# Designing a nanobody against a halobacterial output domain

The target is a halobacterial output domain-containing protein from Halobacteria.

Target sequence: MATKRMGTSERIVRTVATEADSDPVELPPLYDAIDPDALDALVDRMSNGTVSFAYAGYEVTVRSDESIDLDERSMDGSASEVAVSGD

Starting nanobody, numbered sequentially along the chain: EVQLQESGGGLVQAGGSLRLSCAASGSISEFSEVGWYRQAPGKQREVVAVISTDAGPIYVDSVKGRFTISRDNAKNTVYLQMNSLKPEDTAVYYCNVYDLDGDEPEEWGKGTLVTVSS

The two are predicted to dock like this:
């Protein structure tokens, strides 16, 4: 399916980039935190539950419906640091 | 045509531990990924842990920190160490290849029943 080719892992990088007000190419490689291909396949097959991991200063949680939540620990220090521009 | 066979299930009290084994009939190194799956009564079979040749294992959050998947290529065996078991872990556990393209394996073993009593 076309949506699987974009994959949850690609969506994670984009979601984090948006939240951090950053260019995706400037984020750390996702594979340093988690195997993207295995993650995508696992999420695709989850009927219930979540998988979570640390990436780029966030705790990333992916749900069985492929939704992505970020935990920004004290509003993410980076976002606070750049609050002047990103606010 | 590598076959995978599960063993090690049993009845255990909550908080207890079990170690499941997944023995391969051929070289397990021919599989890039192997998954442990479980099926509770009335539920779909779902993956709980995946181990690959080149990357660290992945776990669903419901078992993360309690379950450890490991691979012994010399014994052609994948293990699932289950600690701090909860009644909701009760299920038949299966191992099989984990196809990154989303295709389900055609063949499944009998599985091994894990029952966690409160």
């Amino acid at each position: 399916m076309a949506t699987k080719r974009m994959g949850t892992s690609e969506r994670i990088v984009r979601t984090v980039a948006t939240e951090a007000d950053s260019d995706p190419v400037e984020l750390p490689p996702l594979y340093d935190a988690i195997d993207p291909d295995a993650l995508d396949a696992l999420v695709d097959r989850m009927s219930n539950g979540t998988v979570s991991f640390a990436y780029a200063g966030y705790e990333v949680t992916v749900r069985s419906d492929e939704s992505i939540d970020l935990d920004e620990r004290s509003m993410d220090g980076s976002a606070s640091e750049v609050a002047v521009s990103g606010d | 045509e590598v076959q995978l066979q599960e063993s090690g299930g049993g009845l255990v009290q909550a908080g207890g531990s079990l170690r499941l084994s997944c023995a391969a009939s051929g070289s397990i190194s021919e599989f890039s990924e192997v998954g442990w799956y479980r099926q509770a009564p009335g539920k779909q079979r779902e993956v709980v842990a995946v181990i690959s040749t080149d990357a660290g294992p992945i776990y669903v959050d419901s078992v993360k920190g309690r379950f450890t998947i490991s691979r012994d290529n010399a014994k052609n065996t994948v293990y699932l160490q289950m600690n701090s078991l909860k009644p909701e872990d009760t299920a038949v556990y299966y191992c099989n290849v984990y196809d990154l393209d989303g295709d389900e394996p055609e063949e499944w073993g009998k599985g091994t029943l894990v029952t966690v009593s409160s």

All structures are computed, and each mutation's effect is inferred from a prediction rather than measured.

## Round 1: serine in place of Leu100, aspartate in place of Gly102

In the nanobody's CDR3 loop, Leu100 rests on the target's Asp37 and Ala38, while Gly102 grazes its Arg45. What happens when both turn polar?

Predicted binding is essentially unchanged, so the starting design remains the parent. Neither new residue keeps a steady contact, suggesting that these positions contribute little.

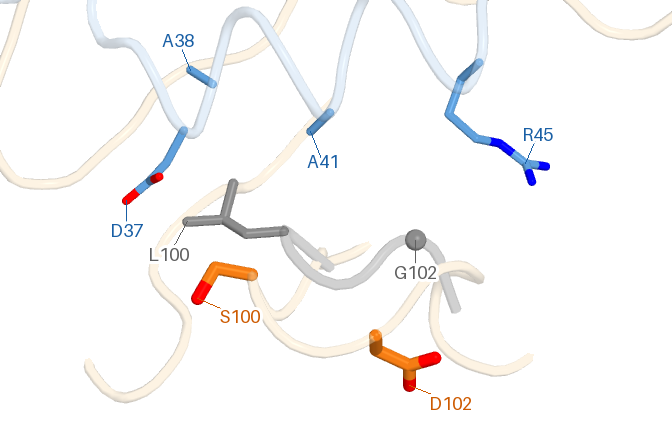
Ser100 and Asp102 near target Asp37, Ala38 and Arg45, with old side chains gray, new ones orange and target residues blue. Throughout, dashed lines are the polar contacts of just the one model drawn; a bond that most other predictions lack is treated as absent in the text.

## Round 2: arginine in place of Ile58, asparagine in place of Tyr98

CDR2's Ile58 sits against target Ile34, Ala38, Leu39 and Leu42. CDR3's Tyr98 touches target Ala41, Leu42 and Arg45, hydrogen-bonding to the backbone of the first two. Can polar replacements do these jobs?

The pair is predicted to weaken binding sharply and is dropped. No reliable pose emerges. Either mutation could be responsible, since both take nonpolar surface away from a largely hydrophobic patch.

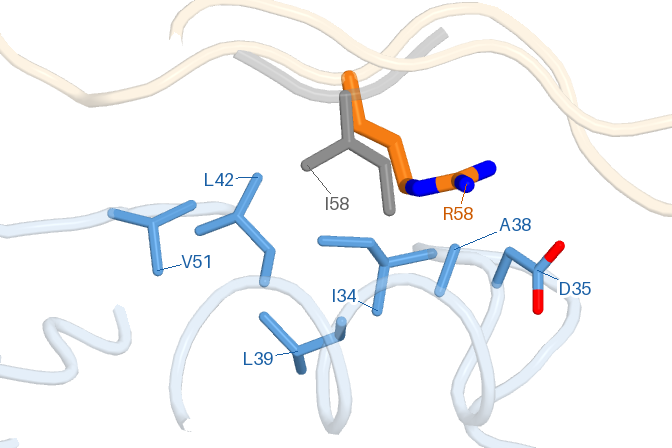
Arg58, overlaid on the parent's pose, near target Ile34, Leu39 and Leu42.

## Round 3: phenylalanine in place of Tyr98

Does the nanobody's Tyr98 need the hydroxyl that reaches the backbone of target Ala41 and Leu42?

Removing it is expected to enhance affinity, and this variant becomes the parent. Phe98 loses the hydrogen bonds but still lies against Ala41, Leu42 and Arg45. Perhaps those bonds did not repay the cost of pulling a hydroxyl out of water.

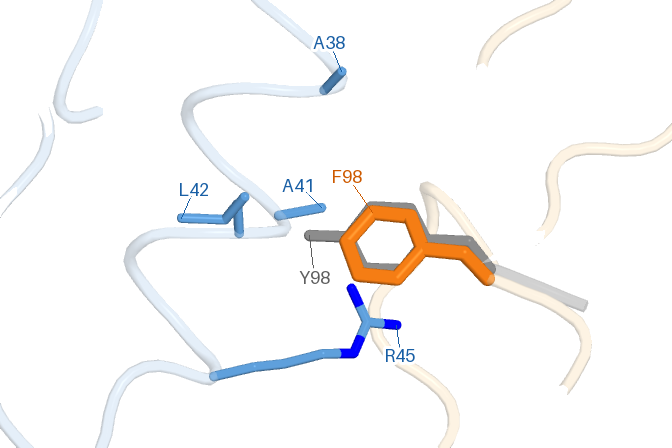
Phe98 beside target Ala41, Leu42 and Arg45.

## Round 4: glutamate in place of Asp99, phenylalanine in place of Leu100

In CDR3, Asp99's backbone hydrogen-bonds to target Arg45, and Leu100 touches target Ala38. What do larger side chains do here?

They leave expected affinity about level, and the parent stays. Glu99 keeps the bond, which needs no particular side chain. Phe100 spreads across target Asp37, Ala38 and Ala41 without apparent benefit.

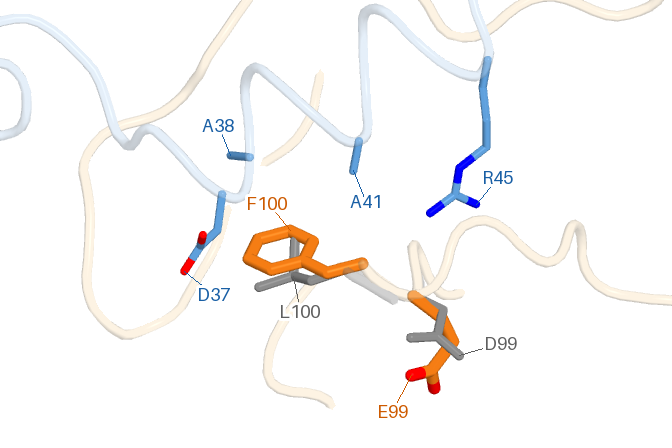
Glu99 and Phe100 near target Asp37, Ala38, Ala41 and Arg45.

## Round 5: valine in place of Ile58, isoleucine in place of Asp103

The parent's Ile58 contacts target Ile34, Ala38 and Leu42, and CDR3's Asp103 bonds to target Arg45 through its backbone. How does this pair of mutations fare?

The variant is predicted to bind more tightly, so both carry forward. Val58 keeps those partners and adds target Leu39, while Ile103 has no steady contact. Framework Val47 now meets target Arg45 and Met46, though several CDR3 contacts fade. The smaller valine may seat better, but neither mutation is tested alone.

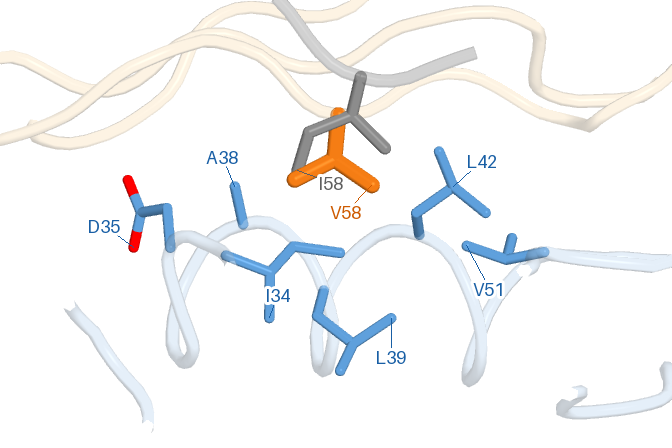
Val58 among target Ile34, Ala38, Leu39 and Leu42.

## Round 6: phenylalanine in place of Val50, glutamate in place of Phe98

CDR2's Val50 touches target Ala38 and Leu42, and the nanobody's Phe98 leans on target Ala41 and Arg45. What comes of adding a ring at one position and trading the other's for a charge?

Expected affinity falls steeply, and the parent stands. Yet Phe50 extends to Ala41 and Arg45, and Glu98 forms a salt bridge with Arg45. The contacts alone do not explain the loss, though crowding or a partly buried charge might.

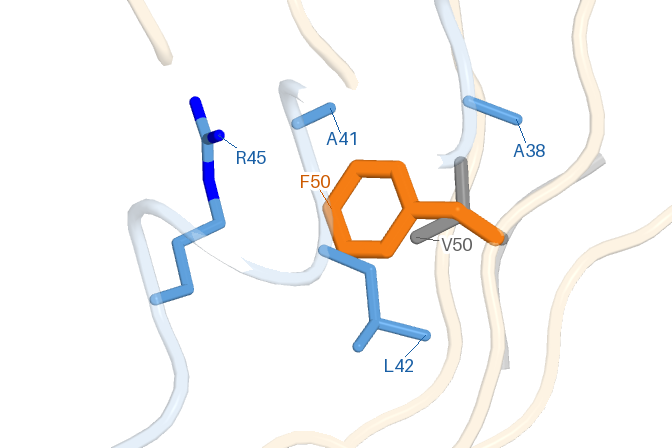
Phe50 beside target Ala38, Ala41, Leu42 and Arg45.

## Round 7: glutamate in place of Ala55, valine in place of Tyr59

Within CDR2, Ala55 rests on target Asp35, while Tyr59 only brushes target Leu42 and Val51. How much do these modest contacts matter?

Changing both is predicted to weaken binding greatly, so neither mutation is kept. The complex has no dependable pose. Glu55 may be repelled by Asp35, or losing the tyrosine may unsettle CDR2.

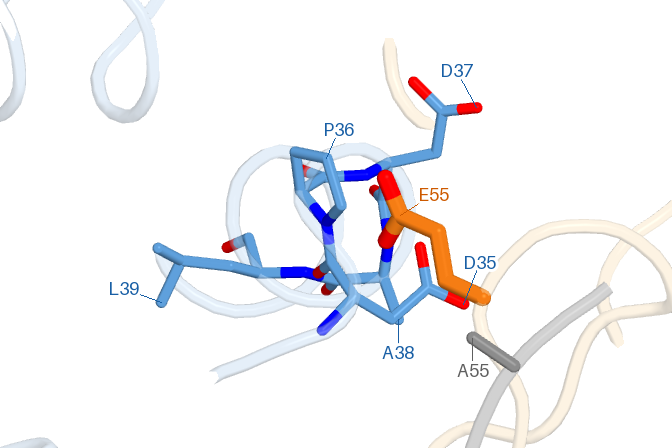
Glu55, overlaid on the parent's pose, near target Asp35 and Asp37.

## Round 8: glycine in place of Leu100

The parent's Leu100 now has no stable target contact. What if its side chain goes altogether?

Predicted binding hardly moves, and the parent is retained. Gly100 also makes no steady contact, consistent with a permissive position.

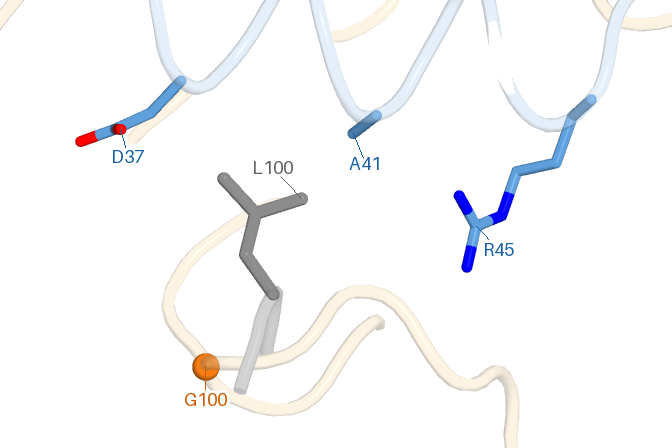
Gly100 near target Asp37, Ala41 and Arg45.

## Round 9: arginine in place of Glu30, phenylalanine in place of Glu33

In CDR1, Glu30 has no steady partner, while Glu33 lies close to the target's negatively charged Asp37. What follows from replacing both acids?

This is predicted to strengthen binding, giving a new parent. Phe33 covers target Asp37, Ala38 and Ala41, and the nanobody's Tyr37 and Glu106 gain a hydrogen bond and a salt bridge, respectively, to target Arg45. Trading repulsion for packing is a plausible reason. Arg30 makes no lasting contact, but its charge could also suit this acidic target.

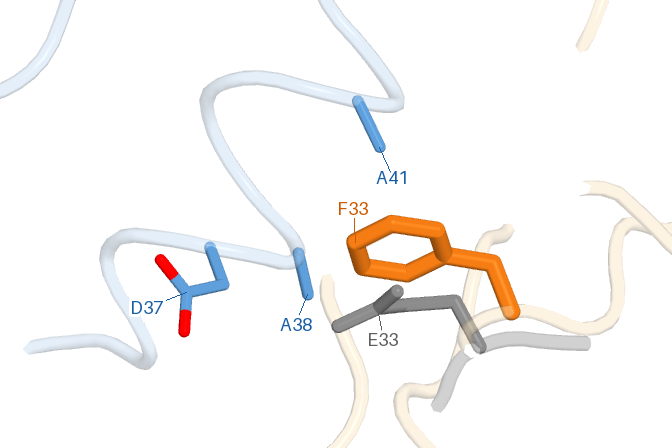
Phe33 against target Asp37, Ala38 and Ala41.

## Round 10: tryptophan in place of Phe33, asparagine in place of Ser52

The nanobody's Phe33 covers target Asp37, Ala38 and Ala41, and CDR2's Ser52 hydrogen-bonds to target Asp35. Is there room for more bulk at both?

The variant is predicted to bind far more weakly and is set aside. Trp33 reaches the same residues as before, while Asn52 loses steady contact. Either larger side chain may fit poorly.

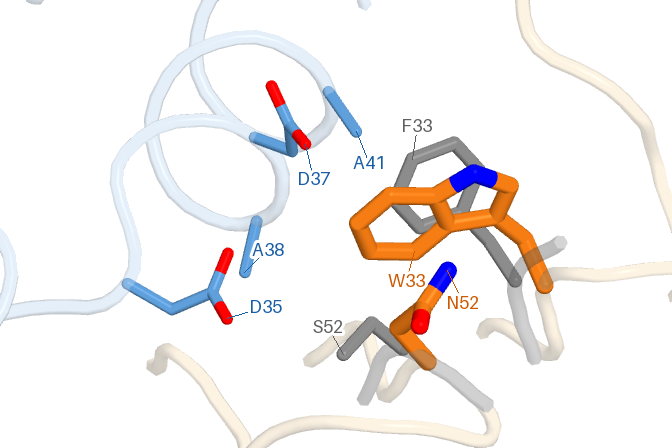
Trp33 and Asn52 near target Asp35, Asp37, Ala38 and Ala41.

## Round 11: serine in place of Val58, tyrosine in place of Phe98

The parent's Val58 nestles among target Ile34, Ala38, Leu39 and Leu42, and its Phe98 contacts target Ala41 and Arg45. What does a hydroxyl at each position do?

The mutations are expected to reduce affinity severely and are discarded. No convincing pose is found. Because Tyr98 allowed a defined pose earlier, suspicion falls mainly on polar Ser58 facing the hydrophobic patch.

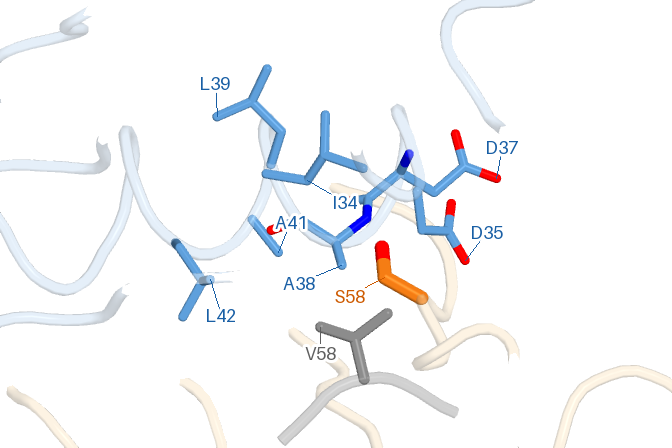
Ser58 near target Ile34, Ala38, Leu39 and Leu42.

## Round 12: aspartate in place of Gly56, tyrosine in place of Glu106

CDR2's Gly56 skims target Asp35 and Ala38, and CDR3's Glu106 pairs with target Arg45. What is the effect of moving a negative charge between the loops?

Predicted binding becomes much weaker, leaving the parent in place. The pose shifts, neither new residue holds a contact, and the nanobody's Ala55 leaves Asp35. Repulsion from Asp35, the loss of glycine's flexibility or the broken salt bridge could each contribute.

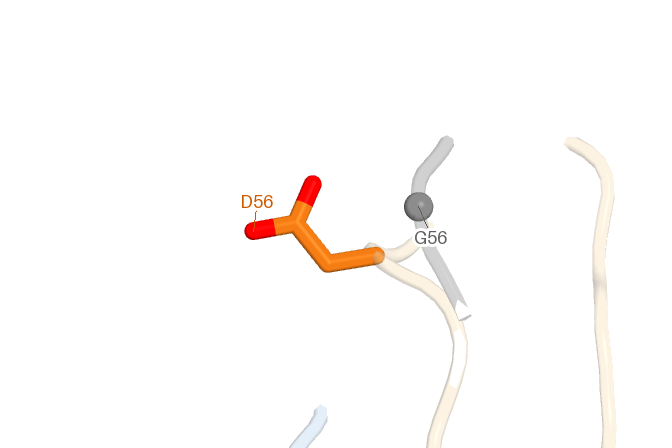
Asp56, with the parent overlaid on the variant's pose and no target residue close enough to draw.

## Round 13: threonine in place of Ser52, aspartate in place of Pro105

The nanobody's Ser52 hydrogen-bonds to target Asp35, while CDR3's Pro105 has no regular partner. Does swapping them matter?

Expected affinity stays much the same, as does the parent. Thr52 gives up the bond and settles against target Asp37 and Ala38, possibly an even trade. Asp105 finds no steady contact.

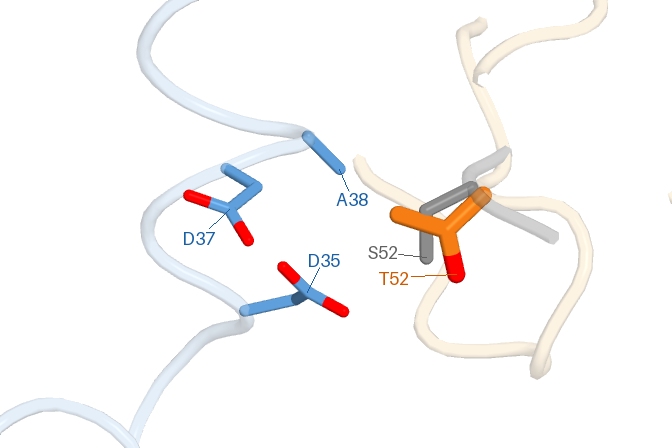
Thr52 near target Asp35, Asp37 and Ala38.

## Round 14: tryptophan in place of Phe33, glycine in place of Val58

The parent's Phe33 lies on target Asp37, Ala38 and Ala41, and its Val58 fills the patch around target Ile34 and Leu42. Can growth at one balance shrinkage at the other?

The design is predicted to bind much more weakly and goes no further. Trp33 misses Ala41, Gly58 only grazes target Ala38 and Leu42, and the nanobody's Ser52, Val60 and Glu106 lose contacts. Emptying the patch is a likely cause, although tryptophan may share the blame.

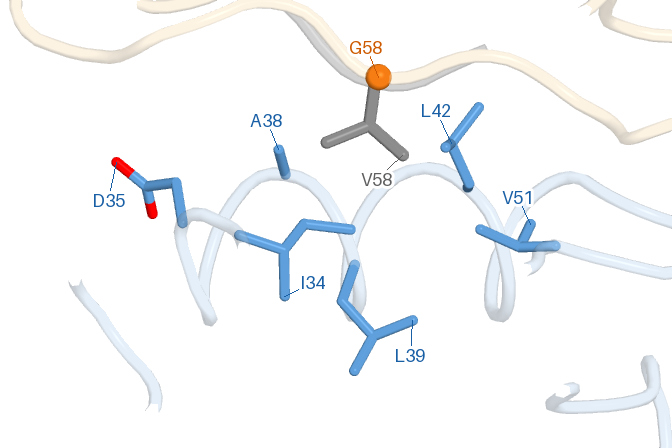
Gly58 facing target Ile34, Ala38, Leu39 and Leu42.

## Round 15: threonine in place of Ser52, alanine in place of Pro57

In CDR2, Ser52 bonds to target Asp35, and Pro57 makes no steady contact. How does threonine fare with this different companion?

Together they are expected to enhance affinity, and both enter the parent. Thr52 again meets target Asp37 and Ala38, Ala57 brushes Asp35 and Ala38, and the nanobody's Leu100 reaches target Asp44, while a few other contacts lapse. Since threonine brought no gain in round 13, removing proline may be what lets the loop settle.

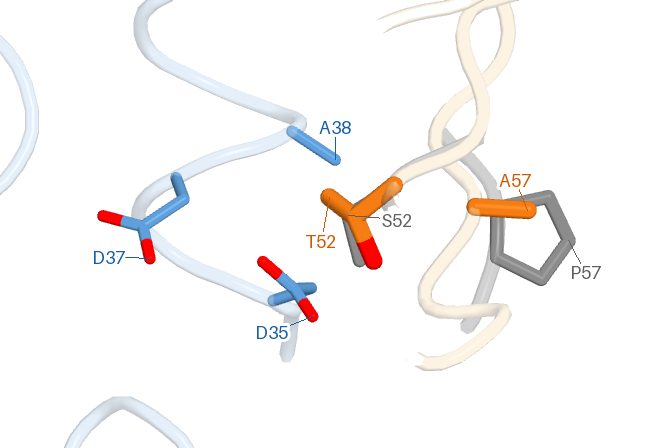
Thr52 and Ala57 near target Asp35, Asp37 and Ala38.

## Round 16: leucine in place of Gly56, asparagine in place of Ala57

These small CDR2 residues both lightly touch target Asp35 and Ala38. What happens when they grow?

The mutations are predicted to weaken binding substantially and are rejected. Leu56 reaches target Ile34 and Asn57 grazes target Ser52, but the nanobody's Tyr37 loses target Arg45 and its Thr52 loses target Asp37. This turn may need small residues, particularly the flexible glycine.

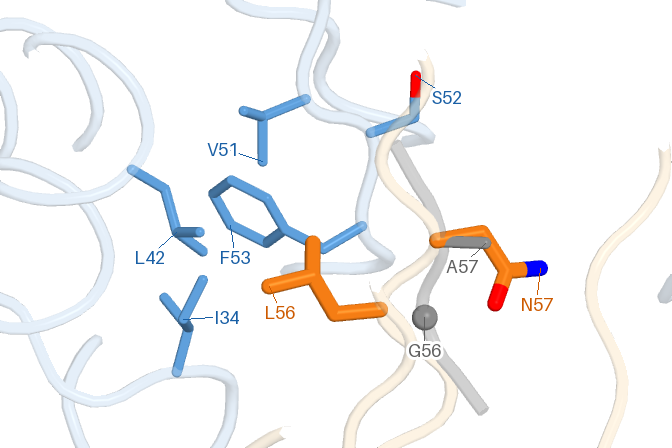
Leu56 and Asn57 near target Ile34, Leu42 and Ser52, with the parent overlaid on the variant's pose.

## Round 17: glutamine in place of Leu100, lysine in place of Glu106

CDR3's Leu100 now touches target Ala41 and Asp44, and Glu106 forms its salt bridge with target Arg45. How do a polar swap and a charge reversal play out?

There is no appreciable change in predicted binding, so the parent holds. Neither new residue keeps a contact, but the nanobody's Glu104 takes over the bridge to Arg45, which may compensate.

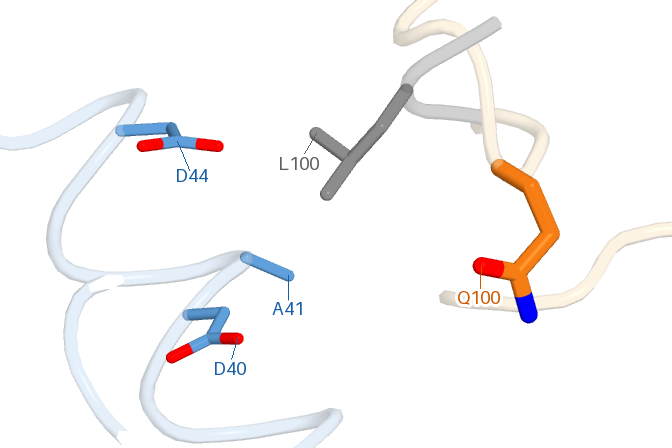
Gln100 near target Asp40, Ala41 and Asp44.

## What this target wants

The best design comes from round 15 and is predicted to bind far more tightly than the start, with a confidently modelled interface. It carries Arg30, Phe33, Thr52, Ala57, Val58, Phe98 and Ile103.

Final sequence: EVQLQESGGGLVQAGGSLRLSCAASGSISRFSFVGWYRQAPGKQREVVAVITTDAGAVYVDSVKGRFTISRDNAKNTVYLQMNSLKPEDTAVYYCNVFDLDGIEPEEWGKGTLVTVSS

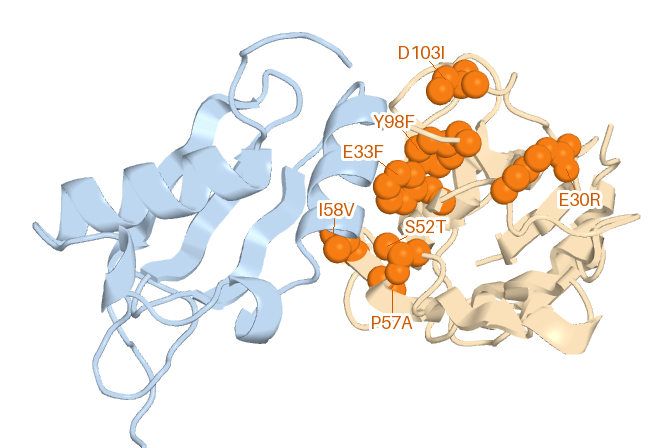
The final complex, with the target pale blue, the nanobody pale orange and mutated side chains as orange spheres.

The predictions favor compact hydrophobic side chains against the target's helix around Ala38 and Leu42. The nanobody's Val58 fills the patch that extends to target Ile34 and Leu39, supported by its Val47, Val50 and Val60. Phenylalanine suits binder positions 33 and 98, both touching target Ala41, and threonine fits at 52.

The modelled polar contacts include target Arg45 with the nanobody's Tyr37 and a CDR3 glutamate. Framework Asp61 hydrogen-bonds to the target strand at Thr50 and Ser52, with Lys64 also reaching that serine, though neither framework residue was varied. Binder position 100 appears to accept very different side chains.

The predictions argue against a polar residue or glycine at binder position 58, polar residues at 98, tryptophan at 33, bulk at 50, 56 and 57, and acids facing target Asp35 and Asp37. These warnings all come from paired mutations, so the blame on any single one remains tentative.